Interviewer: Which surface does this 70-residue minibinder cover? Its target is a TerD domain-containing protein from Actinoplanes: MPTAVLTRIQSGVGALTVTAHWSEPAAGWLILAWQKNSGEQRLITPADAPFAHDECLQLDHRGDTPELRIDLRQIRTVDRILLATAPNGPPRPFTGALALTTFGGARIDLPITSTATGIAVLMTIYNVAGELVLRAEHDPIGTSLQAACLAYGYDRITWLDQHTPLR

The binder starts as: MITRDQIGDTVVVLDSESGLRITEANAARAEGLRRAYSVDERLEELERERGRPFSRAEIFAALKEIFAAA

Backbone model:
Amino acid sequence: MPTAVLTRIQSGVGALTVTAHWSEPAAGWLILAWQKNSGEQRLITPADAPFAHDECLQLDHRGDTPELRIDLRQIRTVDRILLATAPNGPPRPFTGALALTTFGGARIDLPITSTATGIAVLMTIYNVAGELVLRAEHDPIGTSLQAACLAYGYDRITWLDQHTPLR
Amino acid sequence: MITRDQIGDTVVVLDSESGLRITEANAARAEGLRRAYSVDERLEELERERGRPFSRAEIFAALKEIFAAA
């Protein structure tokens, strides 16, 4: 069973914190695509800066352990989130673990399995009627971030190249 | 296989195939874990009815359908 359903309280109180723990220091990036309830889609990576803040989402690569913070007070604007790995540098395999914690202390852990490119979709999060549905994907899909995003229905992101979004 | 253990108020669910581990310190909050099992079964049932698996892009719509019917 790859799915977890957060209670309405867990889905709406405080923040979700997601951390990525690489097998080697700074081996990879944690990245995300997300869709607003308007239908607008965005991709957040550390490529331009090691800290990114986009509405209710903060992605922080300034330390050795990347951290995504999701402010659940604003979660109603969020339809879905896709969490992925990418290599920090040239394509290469790496491993690790992803940990998600709720405000109330529930913890969800999943392994980051090696792929040839270092690109994999780890988890998807869906906001379904105010409850967050999390799915453990472990999906080594595609050879590029663009391919991974398209496969999950993120077809409204503008790309400079297959690894680089145009904001 | 999915296992569920309880130690005091703490519930641990492990899916050995995916390696997904859920730890909930409050057993009353573990209801989401039960609903997850039911959601996965409903997805499989819908796939059987339509005669093919959902694509990665079809999951969100399928989940909305499942939750609306509940």

Designer: It covers the target's N-terminus, an exposed strand edge and a hydrophobic patch bordered by charges. Every structure and binding outcome here is a prediction from modelling, not a measurement. A mutant becomes the parent only if it is predicted to improve binding.

Interviewer: Take D to H at binder position 40 and R to P at position 56. On the target, D40 contacts M1, T3 and R135, and R56 contacts D139, I141, A151 and Y152.

Designer: Predicted binding is about the same. H40 keeps M1 and P56 keeps Y152, so the lost salt bridges to R135 and D139 seem dispensable.

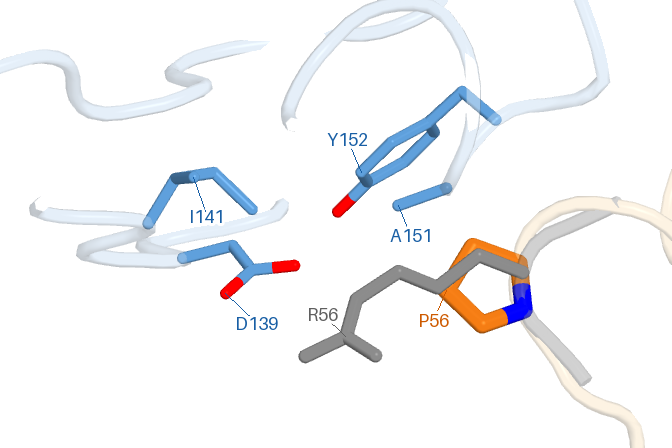
R to P at position 56, old side chain gray and new orange, with target D139, I141, A151 and Y152 in blue. The close-ups each come from a single predicted structure, whose polar contacts are dashed; the text counts only contacts that most of the models share.

Interviewer: And L to S at position 33, which lacks a lasting target contact?

Designer: Expected stability hardly moves. S33 also stays off the interface.

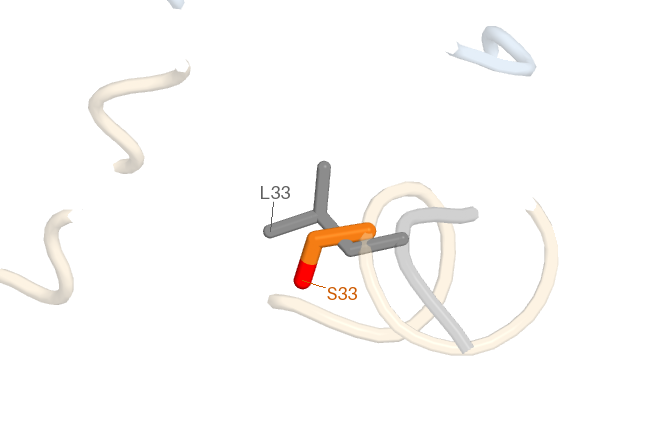
L to S at position 33, with no target residue near enough to draw.

Interviewer: What about R to E at position 21, whose backbone pairs with target D109, plus R to I at position 56, which bridges to target D139?

Designer: The pair is predicted to impair binding severely. E21 loses the pairing, and I56 keeps only target Y152. Repulsion between E21 and D109 may contribute, though neither mutation is isolated.

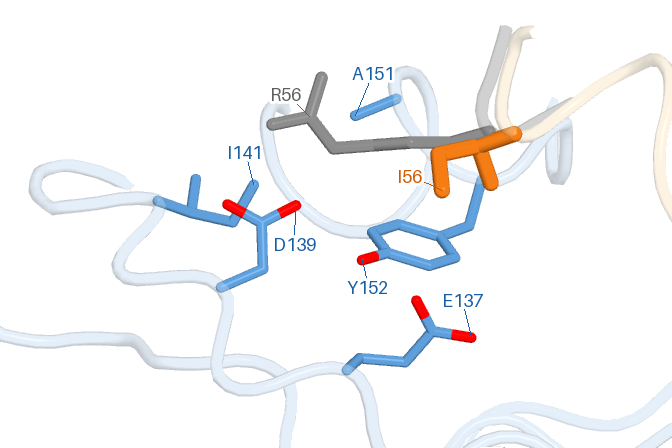
R to I at position 56, with target E137, D139 and Y152.

Interviewer: Consider A to P at position 57 and K to R at position 64. A57 hydrogen-bonds to target A151's backbone, and K64 grazes target V128.

Designer: Modelled binding stays level. Proline cannot donate that bond but touches target G153, perhaps compensating. R64 remains peripheral.

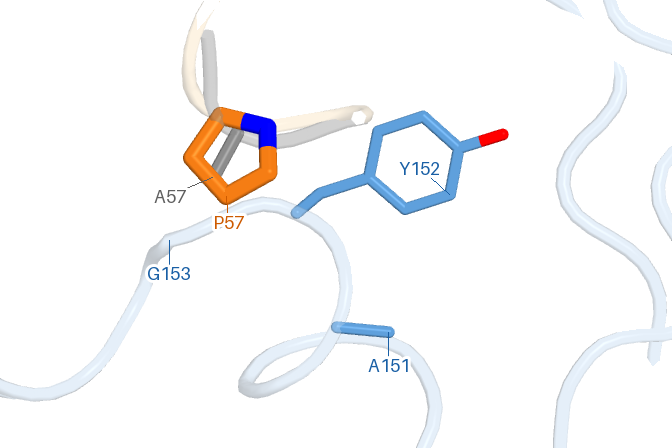
A to P at position 57, with target A151, Y152 and G153.

Interviewer: And R to K at positions 35 and 56, salt-bridged to target E131 and D139 respectively?

Designer: This mutant is predicted to stabilize the complex and becomes the parent. K35 keeps E131, while K56 switches to target E137 and stays against Y152. Lysine may fit these acidic sites better, but the credit is joint.

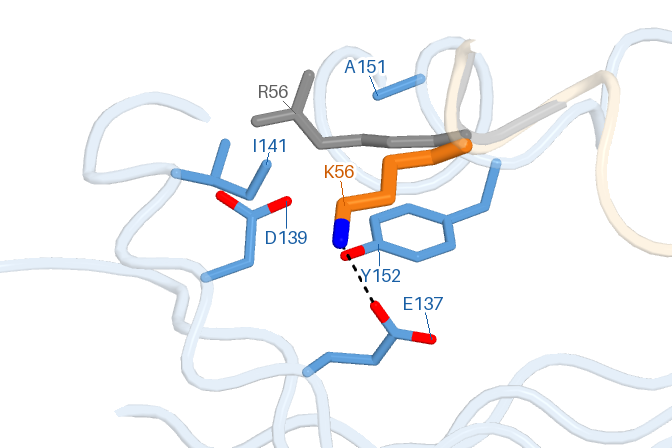
R to K at position 56, with target E137, D139 and Y152.

Interviewer: What of R to Y at position 29 and L to W at position 63? R29 hydrogen-bonds to target G104's backbone, and L63 rests on target Y126, V128 and V133.

Designer: Together they are predicted to impair binding. Y29 loses contact, and W63 trades V128 for target T3 and R135. The lost bond or tryptophan's bulk could be responsible.

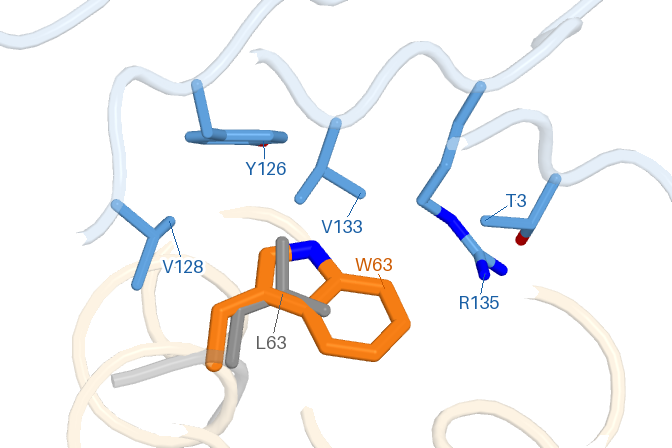
L to W at position 63, with target T3, Y126, V128, V133 and R135.

Interviewer: Take S to F at position 18, which contacts target M1, P2 and H138, with L to G at position 63, on that same hydrophobic patch.

Designer: The mutant is predicted to destabilize the complex greatly, and no reliable bound arrangement emerges. Plausibly, phenylalanine crowds its loop, while glycine removes packing and loosens the second helix.

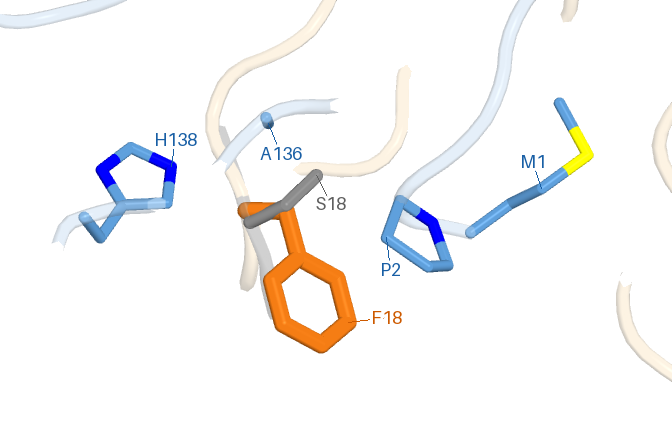
S to F at position 18, with target M1, P2, A136 and H138.

Interviewer: How about L to A at position 20 and R to M at position 21, strand residues contacting target I108 and D109 respectively?

Designer: Little change in binding is predicted. Yet both lose steady contact, and hydrogen bonds to target H138 and Q10 disappear. The contacts don't explain this tolerance.

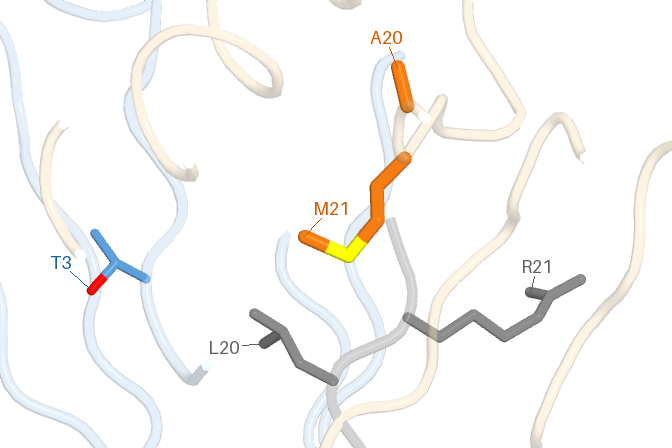
L to A at position 20 and R to M at position 21, with target T3 and the old binder overlaid on the new pose.

Interviewer: And I to V at position 22, against target I108, with A to P at position 25, a loop residue without a steady partner?

Designer: They are predicted to improve binding, and both carry forward. V22 keeps I108, while P25 settles against target G105 and A106. Proline may also stiffen the loop, though its effect isn't separated from valine's.

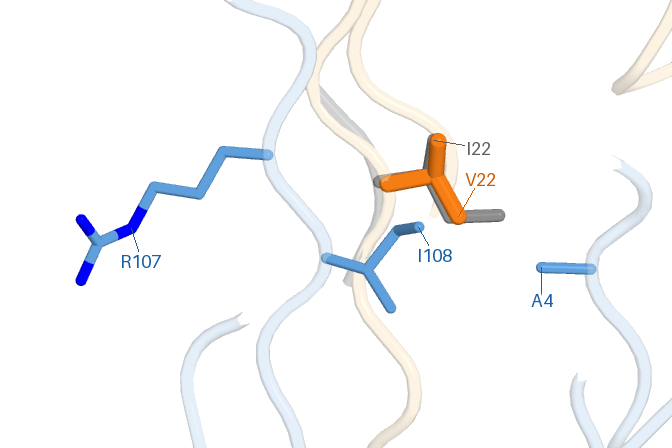
I to V at position 22, with target A4, R107 and I108.

Interviewer: Consider K to R at position 56, touching target E137 and Y152, and K to F at position 64, skimming target V128.

Designer: The computed stability is similar. R56 returns to target D139 and F64 lies against V128, but binder A57 loses its backbone bond. Gains and losses may cancel.

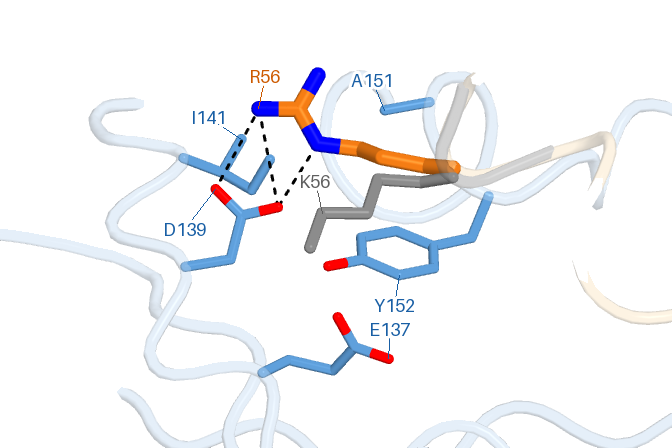
K to R at position 56, with target E137, D139 and Y152.

Interviewer: What about D to A at position 15, which hydrogen-bonds to target M1's backbone?

Designer: That mutation is predicted to impair binding. Alanine only brushes M1, and its side chain cannot hydrogen-bond. That may matter, although the bond also vanishes in a tolerated mutant.

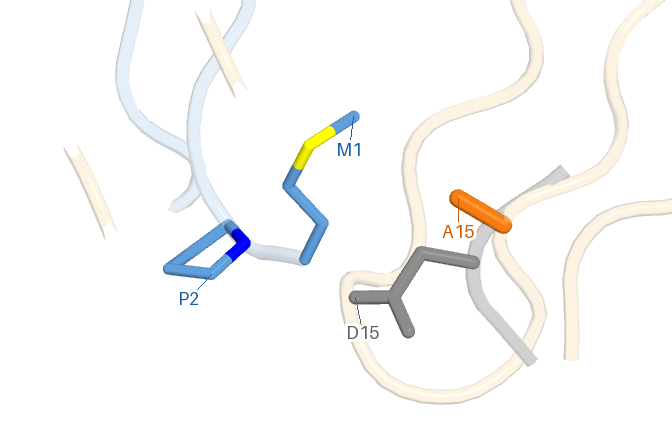
D to A at position 15, with target M1 and P2.

Interviewer: And Y to Q at position 37, which leans on target M1?

Designer: Predicted binding holds steady. Q37 leaves M1, as do binder I2 and D15, suggesting that this terminal residue is a weak anchor.

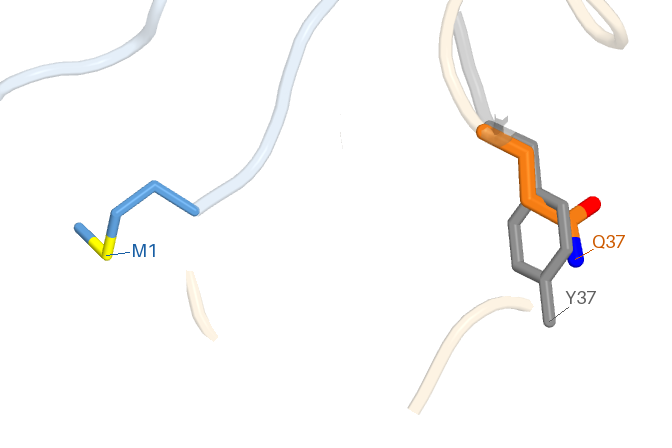
Y to Q at position 37, with target M1.

Interviewer: What does S to Y at position 18 do? Serine makes a backbone hydrogen bond with target H138.

Designer: It is predicted to destabilize the complex. Y18 keeps that bond and touches target M1 and P2, but binder L20 and A36 lose target T3. The ring may displace the target's N-terminus.

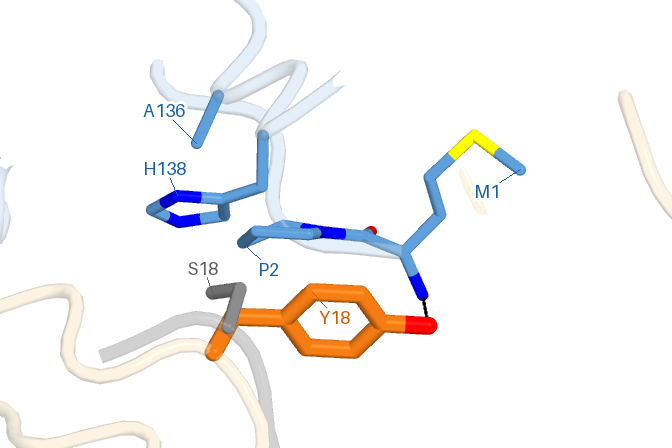
S to Y at position 18, with target M1, P2 and H138.

Interviewer: And S to D at position 18, again by H138, with F to Y at position 60, which sits against target D79, R80 and Y126?

Designer: The combination is predicted to impair binding. D18 keeps H138 and touches target P2, while Y60 adds hydrogen bonds to the target backbone at D79 and N127. Burying polar groups may cost more than those bonds repay, but either mutation could be responsible.

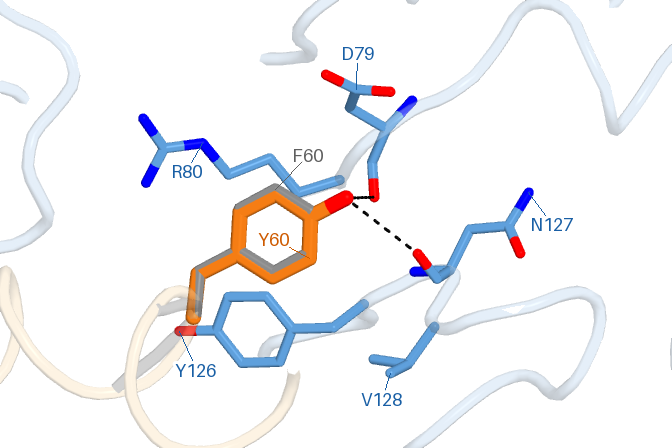
F to Y at position 60, with target D79, R80, Y126 and N127.

Interviewer: How about F to Y at position 67, lying on target V128, E131 and V133?

Designer: Tyrosine is predicted to stabilize the complex, giving a new parent. It retains those contacts, reaches target A129 and hydrogen-bonds to E131. Its hydroxyl probably suits the patch's polar rim.

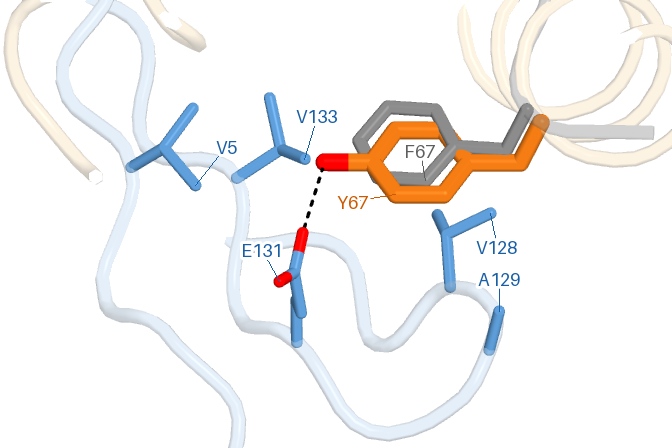
F to Y at position 67, with target V128, A129, E131 and V133.

Interviewer: Take G to A at position 32, which grazes target V5 and T7, and Y to Q at position 37, now without a steady partner.

Designer: This mutant is predicted to impair binding. Neither position changes its contacts, though binder Y67 loses target A129. Since Q37 is tolerated in an earlier parent, suspicion falls on alanine, without a clear structural reason.

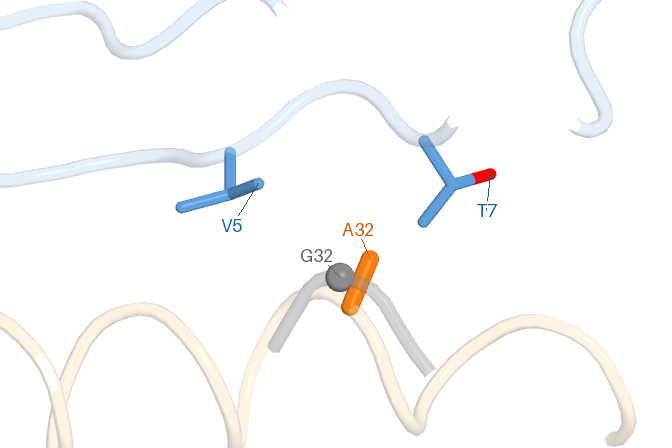
G to A at position 32, with target V5 and T7.

Interviewer: Which design is best overall?

Designer: The one carrying V22, P25, K35, K56 and Y67, a set predicted to improve binding greatly over the start, with a confidently modelled interface: MITRDQIGDTVVVLDSESGLRVTEPNAARAEGLRKAYSVDERLEELERERGRPFSKAEIFAALKEIYAAA

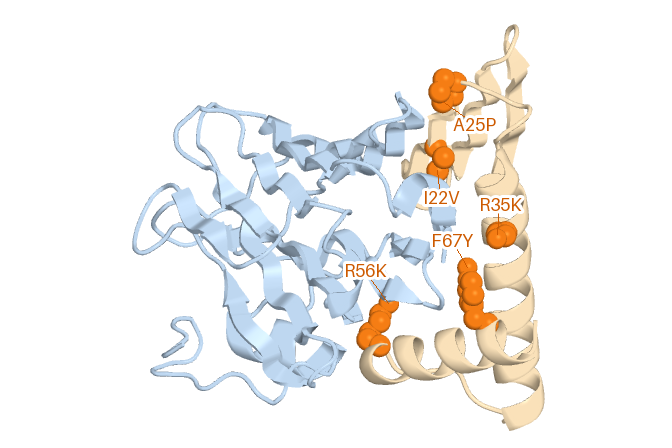
The final complex, target pale blue and binder pale orange, with side chains that differ from the start as orange spheres.

Interviewer: What does this target want from a binder?

Designer: The predictions favor a strand whose positions 21 and 23 pair with the backbone of target D109 and R107, with valine at 22 against I108 and proline at 25 just beyond. They favor lysines at 35 and 56 facing target E131 and E137. Binder F60, L63 and Y67 supply hydrophobic cover for target Y126, V128 and V133, with Y67's hydroxyl reaching E131.

They also favor keeping the binder's D15, a small serine at 18 and probably G32. Avoid aromatic bulk at 18 and, judging only from paired mutations, acids at 18 or 21, tyrosine at 29 or 60, isoleucine at 56, and tryptophan or glycine at 63.